# Side-chain swaps in a nanobody against a NIPSNAP domain-containing protein

The target is a NIPSNAP domain-containing protein from Nocardia nova.

Target sequence: MTNPIRGPGLRRLHANPHAATSVRRPAPYPAVAAIDRDRTMSDRRQYEIRRYRATPGQMGALLQRFRTHTAAILDRHMIRSVGYWVEHDDPDVLVYLVVHDGDPATNWSGFYADRDWIRAKEESEKAAGCALTTEVRTTMLSPVTGLPPFDSV

Starting nanobody, numbered sequentially along the chain: QVQLQESGGGLVQAGGSLRLSCAASGSISNFEMLGWYRQAPGKQRELVAAIMGDGLLIYANSVKGRFTISRDNAANTVYLQMNSLKPEDTAVYYCNVEKLSRRTGSQNYWGQGTQVTVSS

Structure prediction before any mutation:
């Protein structure tokens, strides 16, 4: 009996990222925002920052799984990569930002049930002799208008 | 260190219902993923439904709206309520927990499985 499933990657949803108040933000272009309200509201996408602690010695394997499998599988489930970083002062911590096209619960359901993901996780963990991560933290984020976007550099 | 035992499988006519139970003999707190998989003859094992460590519920498209996963922490048990059963749901159903470990990464524990057969 082949068991392609050892569970998808670690995921942790913390309580509501909407701890922020309902204070109205100033519009950066009042004339454009006032006229083109539907266009500005089209950027209601949900962003998600994810922080993984790699199992000691396994950051290389973790990154390789992302490069060869995870990032592409995320993308086909409407979980698009924005960027990937390793914490400067903690080389065992991977931080990455994604944006959801559509409902995050639906998107994650598709990702975790994806047979290619299940296989990639199983094979990478078998090769390593352990899981590749020990901790996952996630935070849902809403975009803030009127400040430079992270891709404007 | 965790033993899982499934129960509640059996033979049922299409359109019927079954409730699967998975009793654990060790703590199933501090998990990454806790849920149910199934394997039909000649097919790969597939995810059916799961509870993520943060409480997010996951369902395969083929069972969404018909199956409900839940847990009872006091009973150390996870359940799968299966309604509107179809012949395509015929499989051995396995309980699984992926437990977190800060030192060694996660560890997977599997039950022995329970047969579900849906007759047309």
């Amino acid at each position: 009996m082949t068991n392609p499933i050892r569970g998808p990657g670690l995921r942790r949803l913390h309580a509501n990222p909407h701890a922020a108040t309902s204070v109205r933000r100033p519009a950066p272009y009042p004339a454009v925002a006032a006229i083109d309200r539907d266009r500005t509201m089209s950027d209601r996408r949900q962003y998600e920052i994810r922080r993984y602690r790699a199992t000691p010695g396994q950051m290389g394997a973790l990154l390789q799984r992302f490069r060869t499998h995870t990032a592409a599988i995320l993308d086909r489930h409407m979980i698009r990569s924005v960027g990937y970083w390793v914490e400067h002062d903690d080389p065992d911590v991977l931080v990455y930002l994604v944006v959801h096209d559509g409902d995050p619960a639906t998107n994650w359901s598709g990702f975790y049930a994806d047979r290619d993901w299940i296989r990639a996780k199983e094979e990478s963990e078998k090769a390593a002799g352990c899981a590749l991560t020990t901790e996952v933290r996630t935070t849902m984020l809403s975009p803030v208008t009127g400040l430079p976007p992270f891709d404007s550099v | 260190q965790v033993q899982l035992q499934e129960s509640g499988g059996g033979l049922v006519q299409a359109g019927g219902s079954l409730r699967l139970s998975c009793a654990a003999s060790g703590s199933i707190s501090n998990f990454e993923m806790l849920g149910w998989y199934r394997q039909a003859p000649g097919k790969q094992r597939e995810l059916v439904a799961a509870i993520m460590g943060d409480g997010l519920l996951i369902y395969a498209n083929s069972v969404k709206g018909r199956f409900t996963i839940s847990r009872d922490n006091a009973a150390n048990t996870v359940y799968l309520q299966m309604n509107s059963l179809k012949p395509e749901d015929t499989a051995v159903y396995y309980c699984n927990v992926e437990k977190l470990s800060r030192r060694t990464g996660s560890q997977n524990y599997w039950g022995q499985g329970t047969q579900v057969t849906v007759s047309s």

All structures and binding effects described here are computational predictions, with no experimental measurements behind them.

## Met33Tyr

In simulations of the complex, the Met33Tyr variant binds far less favorably than the parent sequence, which here is the starting nanobody. Met33, in the binder's CDR1, has no steady target contact, yet with tyrosine there the binder finds no reliable pose. A rigid ring may fit poorly where flexible methionine sits, though no lost contact explains the result.

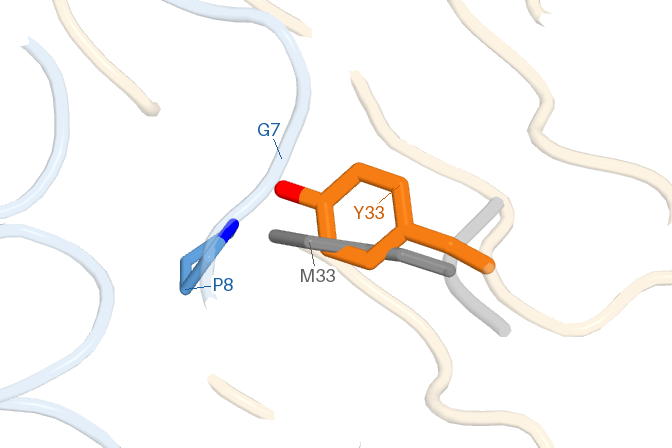
Met33Tyr laid onto the parent's pose near target Gly7 and Pro8, with the old side chain gray, the new one orange and target residues blue. Here and below, any dashes link polar atoms that lie close in one sampled model; only those that persist from model to model count as bonds in the text.

## Leu100Ser

The binder bearing Leu100Ser is predicted to perform about like the parent sequence. Leu100, in CDR3, only grazes target Thr134, whereas serine hydrogen-bonds to that residue's backbone in a shifted pose. The new bond may merely offset the cost of taking a hydroxyl out of water. Leucine stays.

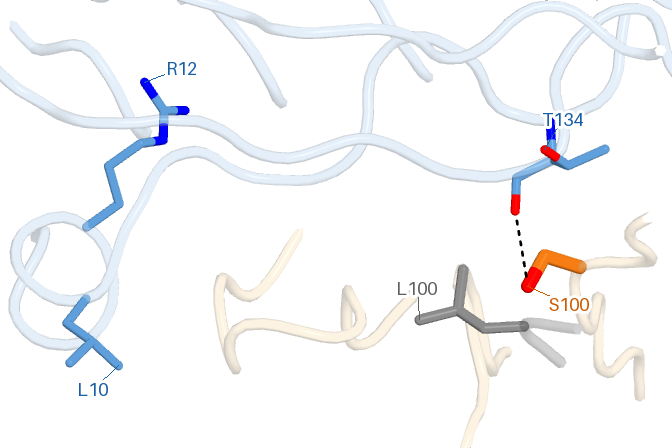
Leu100Ser with target Leu10, Arg12 and Thr134.

## Asp54Ser

Following Asp54Ser, predicted binding is enhanced, and this variant becomes the parent sequence. Asp54, in CDR2, rests against target Leu13, a poor partner for a charged group, while the small, neutral serine just brushes target Thr138.

The pose also shifts. Binder Met33 now packs against target Tyr112, and binder Gln44 lies against target Arg115 and hydrogen-bonds to it. Binder Glu46 loses its salt bridge to Arg115, and binder Leu47 leaves target Tyr112 and Ala113. The benefit probably comes from shedding the charge and resettling the interface, since serine itself touches so little.

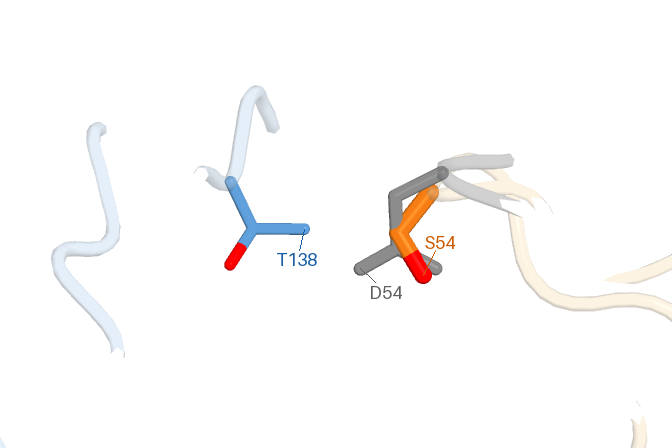
Asp54Ser beside target Thr138, with the old binder laid onto the new pose.

## Gly105Ser

The Gly105Ser variant binds much less favorably than the parent sequence in the modelled complex. Gly105, in CDR3, lightly touches target Thr55, Ala131, Thr133 and Thr134, and with serine no dependable pose emerges. Glycine may be needed because space is tight, or because the loop takes a backbone shape that other residues resist.

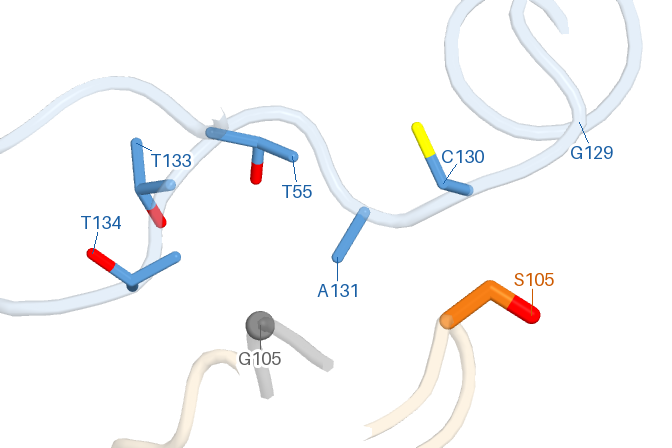
Gly105Ser laid onto the parent's pose among target Thr55, Ala131, Thr133 and Thr134.

## Glu32Gln

The binder bearing Glu32Gln is predicted to fall far short of the parent sequence. Glu32, in CDR1, hydrogen-bonds to target Tyr112, while the glutamine variant cannot be placed with confidence. The two side chains are nearly the same size, which suggests that the charge, or the carboxylate's strength as a hydrogen-bond acceptor, matters here.

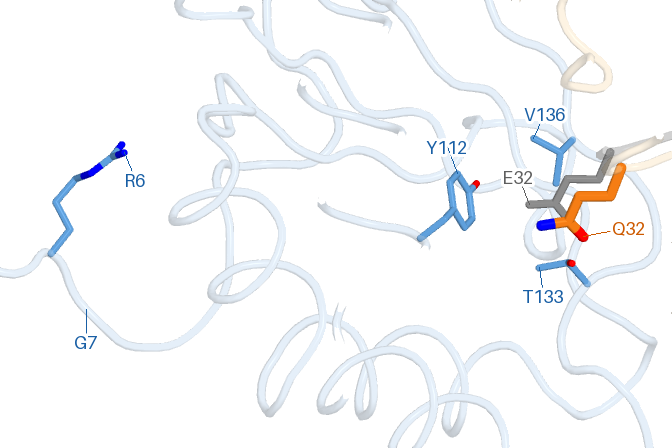
Glu32Gln with target Arg6, Tyr112, Thr133 and Val136.

## Leu56Arg

Following Leu56Arg, predicted binding is sharply reduced. Leu56, in CDR2, packs against Pro104, Ala105 and Trp108 on a target helix, and arginine leaves the binder without a credible pose. This nonpolar patch probably suits a compact hydrophobic side chain and offers little to a long, charged one.

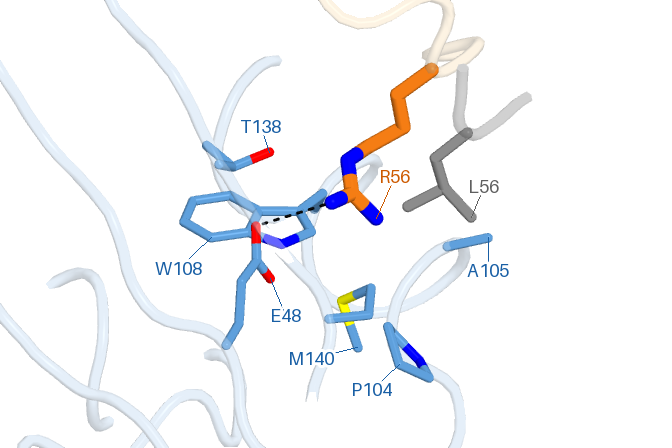
Leu56Arg with target Pro104, Ala105 and Trp108.

## Asn108Asp

In simulations, the Asn108Asp variant binds far less favorably than the parent sequence. The binder's Asn108, in CDR3, makes no lasting target contact, but with aspartate the pose becomes uncertain. The contacts do not explain this loss.

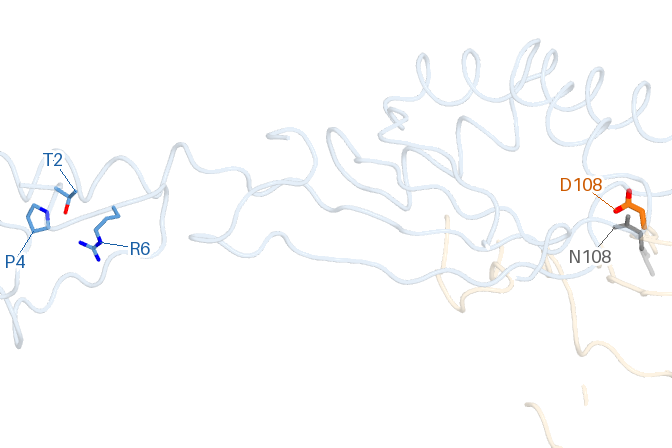
Asn108Asp near target Thr2, Pro4 and Arg6.

## Gly105Tyr

The binder bearing Gly105Tyr is predicted to underperform the parent sequence by a wide margin. Glycine's light contacts with target Thr55, Ala131, Thr133 and Thr134 give way to an unresolved pose. Small serine and large tyrosine fare alike, so the likely problem is having any side chain at this point in CDR3.

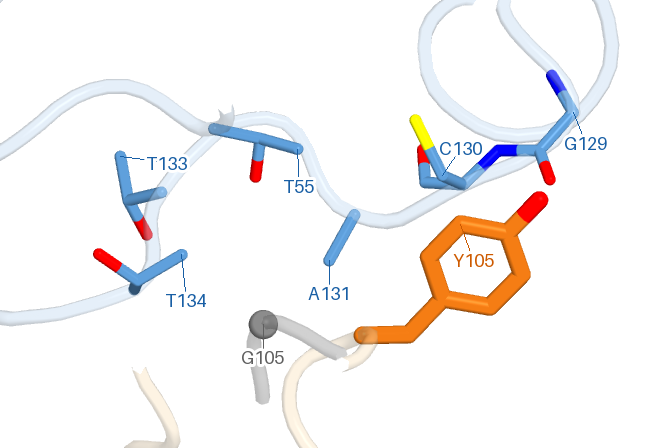
Gly105Tyr laid onto the parent's pose among target Thr55, Ala131, Thr133 and Thr134.

## Tyr59Arg

Following Tyr59Arg, computed binding is greatly reduced. Tyr59, in CDR2, hydrogen-bonds through its backbone to target Ser109, and the arginine variant has no trustworthy pose. Arginine offers the same backbone groups, so that contact alone does not account for the drop.

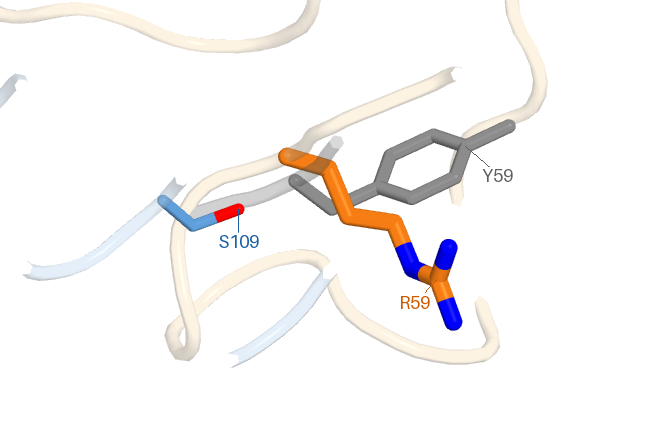
Tyr59Arg beside target Ser109.

## Ser106Ile

In the modelled complex, the Ser106Ile variant binds much less favorably than the parent sequence. Ser106, in CDR3, forms a backbone-to-backbone hydrogen bond with target Thr133, whereas the isoleucine variant does not dock reliably. Such a bond needs the chains to approach closely, which a bulky, branched side chain may prevent.

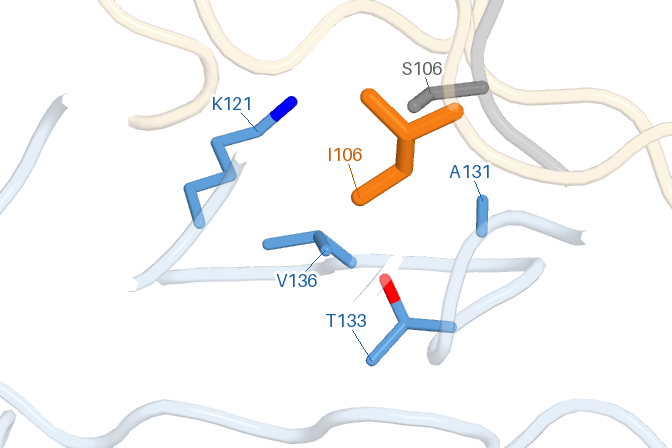
Ser106Ile with target Lys121, Ala131, Thr133 and Val136.

## Leu100Glu

The binder bearing Leu100Glu is predicted to outperform the parent sequence by a wide margin, and the swap is carried forward. In the pose adopted since Asp54Ser, Leu100 packs along the target strand at Thr134, Glu135 and Val136. Glutamate still packs against Glu135 and adds a salt bridge to target Arg137. As the pose shifts, binder Glu32 settles against target Val136, and binder Ser106 gains a further hydrogen bond to the backbone of target Thr133.

The salt bridge and these new contacts appear to outweigh the nearby negative charge of Glu135. Serine brought no gain here in an earlier parent, which suggests that reach and charge count for more than polarity alone.

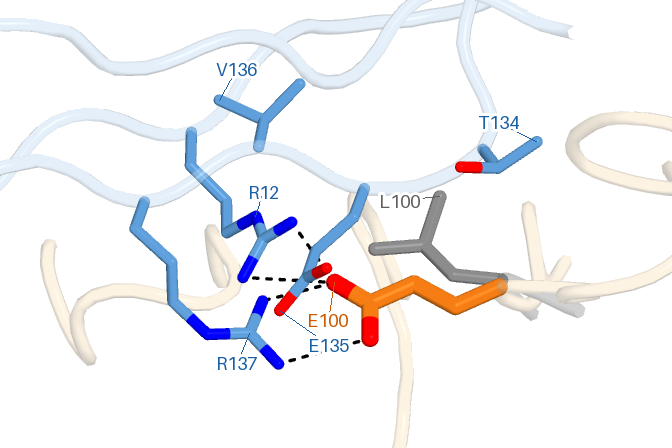
Leu100Glu with target Thr134, Glu135, Val136 and Arg137.

## Glu98Val

Following Glu98Val, predicted binding is severely reduced. Glu98, in CDR3, forms a salt bridge with target Lys121 while lying near the like-charged target Glu125. Valine removes both attraction and repulsion, and no convincing pose remains. The salt bridge seems to be worth more than the repulsion costs.

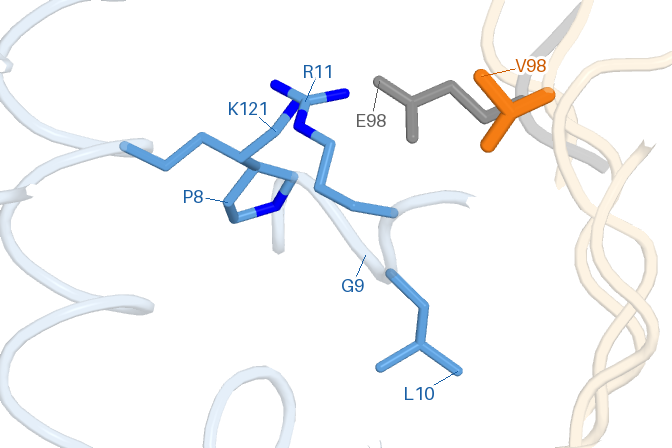
Glu98Val laid onto the parent's pose near target Leu10, Arg11 and Lys121.

## Met52Pro

In simulations, the Met52Pro variant binds far less favorably than the parent sequence. Met52, in CDR2, packs against target Trp108 and Tyr112, but with proline the binder has no settled placement. Proline has little reach and restricts the backbone, so it may both miss these rings and distort CDR2.

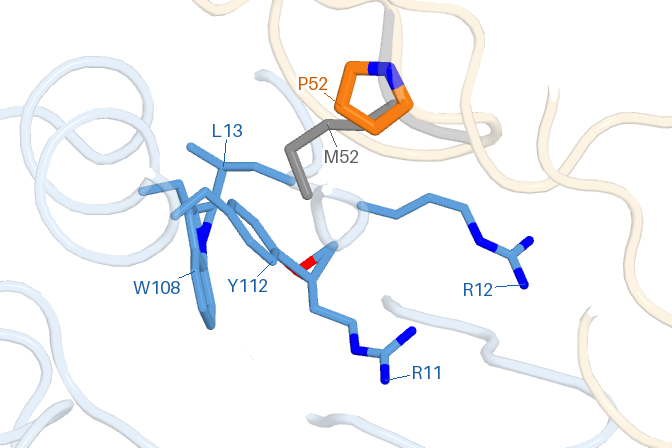
Met52Pro laid onto the parent's pose near target Leu13, Trp108 and Tyr112.

## Met33Trp

The binder bearing Met33Trp is predicted to do far worse than the parent sequence. Met33 now packs against target Tyr112, and tryptophan yields no reliable pose. Together with the earlier tyrosine swap, this suggests that the position accepts a slim, flexible chain more readily than an aromatic ring.

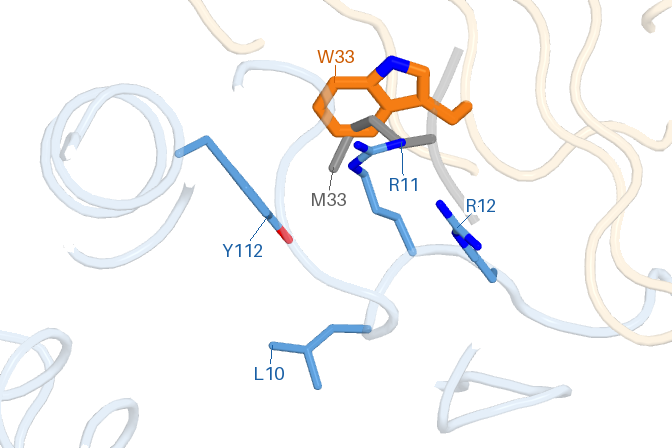
Met33Trp with target Leu10, Arg11, Arg12 and Tyr112.

## Tyr59Arg alongside Glu100

Following Tyr59Arg in the current parent sequence, predicted binding is essentially unaltered, so tyrosine stays. Arginine keeps the backbone hydrogen bond to target Ser109. The pose shifts, with binder Leu47 regaining target Tyr112 and binder Ile58 losing target Ala105.

The same swap was very costly before Leu100Glu, the only difference between the two parents. Firmer anchoring through CDR3 may let the binder tolerate it, a reminder that a swap's effect depends on the rest of the sequence.

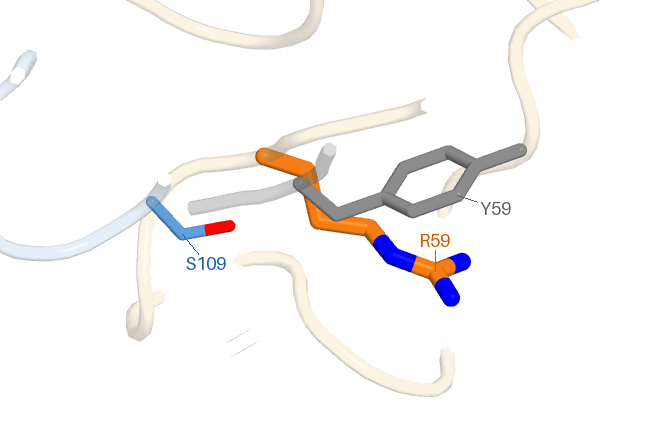
Tyr59Arg in the Glu100 parent, beside target Ser109.

## Met52Leu

In the modelled complex, the Met52Leu variant binds more favorably than the parent sequence and takes its place. Leucine packs against the same target Trp108 and Tyr112 as methionine, and a shift in pose brings binder Leu47 back onto Tyr112. Unlike proline, leucine preserves hydrophobic reach and an ordinary backbone, and being less flexible than methionine, it may fit the rings at lower cost. The Leu47 contact is unlikely to be the whole explanation, since it also appears with Tyr59Arg without a gain.

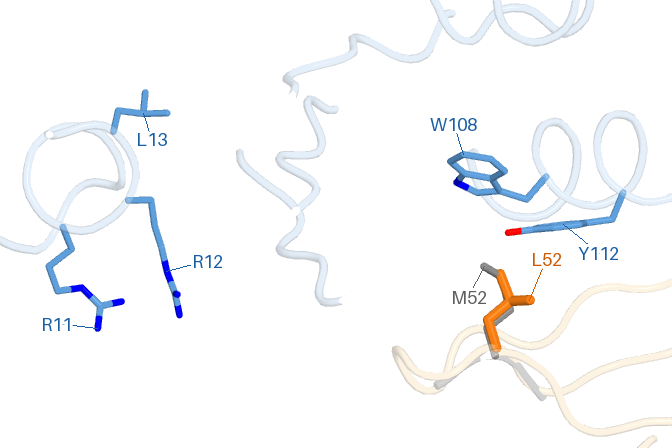
Met52Leu with target Leu13, Trp108 and Tyr112.

## Leu56Ile

The binder bearing Leu56Ile is predicted to perform much like the parent sequence, and leucine is retained. Leu56 packs against target Ala105 and Trp108, while isoleucine keeps only Ala105. Elsewhere, binder Ser101 gains a backbone-to-backbone hydrogen bond with target Thr134, which may offset the lost packing. Set beside the arginine result, this suggests that nonpolar character matters more here than exact shape.

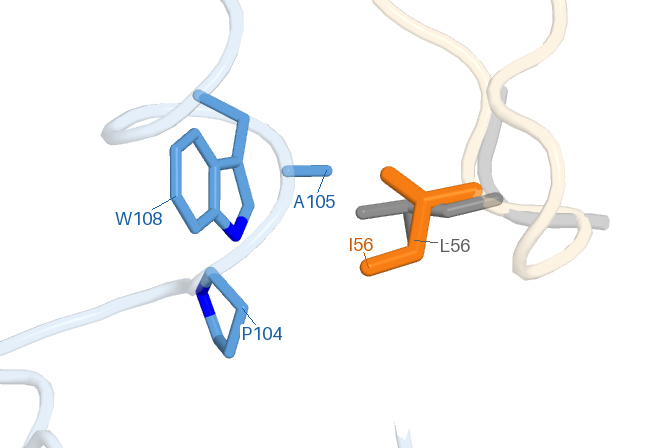
Leu56Ile with target Pro104, Ala105 and Trp108.

## What this target wants from a binder

The best design combines Met52Leu, Asp54Ser and Leu100Glu. It is predicted to bind far more favorably than the starting nanobody, with a confidently modelled interface.

Final sequence: QVQLQESGGGLVQAGGSLRLSCAASGSISNFEMLGWYRQAPGKQRELVAAILGSGLLIYANSVKGRFTISRDNAANTVYLQMNSLKPEDTAVYYCNVEKESRRTGSQNYWGQGTQVTVSS

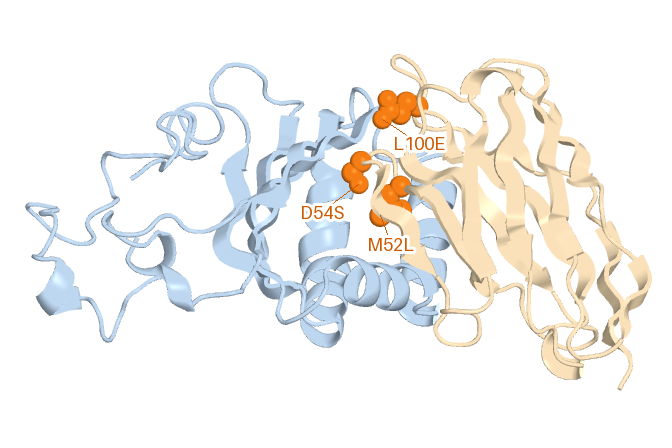
The whole final complex, with the target pale blue, the binder pale orange and the side chains that differ from the start as orange spheres.

The predictions favor nonaromatic hydrophobic side chains against the target helix bearing Ala105, Trp108 and Tyr112. Binder Met33, Leu47, Leu52, Leu56 and Ile58 cover this surface, with leucine preferred to methionine at 52 and either leucine or isoleucine serving at 56. Nearby, neutral serine is favored over aspartate at 54. Hydrogen bonds from binder Gln44, Lys64 and the Tyr59 backbone reach target Arg115, Thr106 and Ser109, respectively.

In CDR3, the predictions favor glutamates at 98 and 100, paired with target Lys121 and Arg137, even though each has an acidic target residue nearby. They also favor glycine at 105 and serine at 106, where the loop approaches target Thr133. In CDR1, glutamate is preferred to glutamine at 32, which in the final design hydrogen-bonds to target Thr133 and packs against Val136.

The modelled results argue against aromatic rings at binder position 33, proline at 52, arginine at 56, added bulk at 105 or 106, and removing the charge at 32 or 98. Aspartate at 108 is also disfavored for unclear reasons, and arginine at 59 is tolerated only with Glu100 in place, bringing no predicted gain.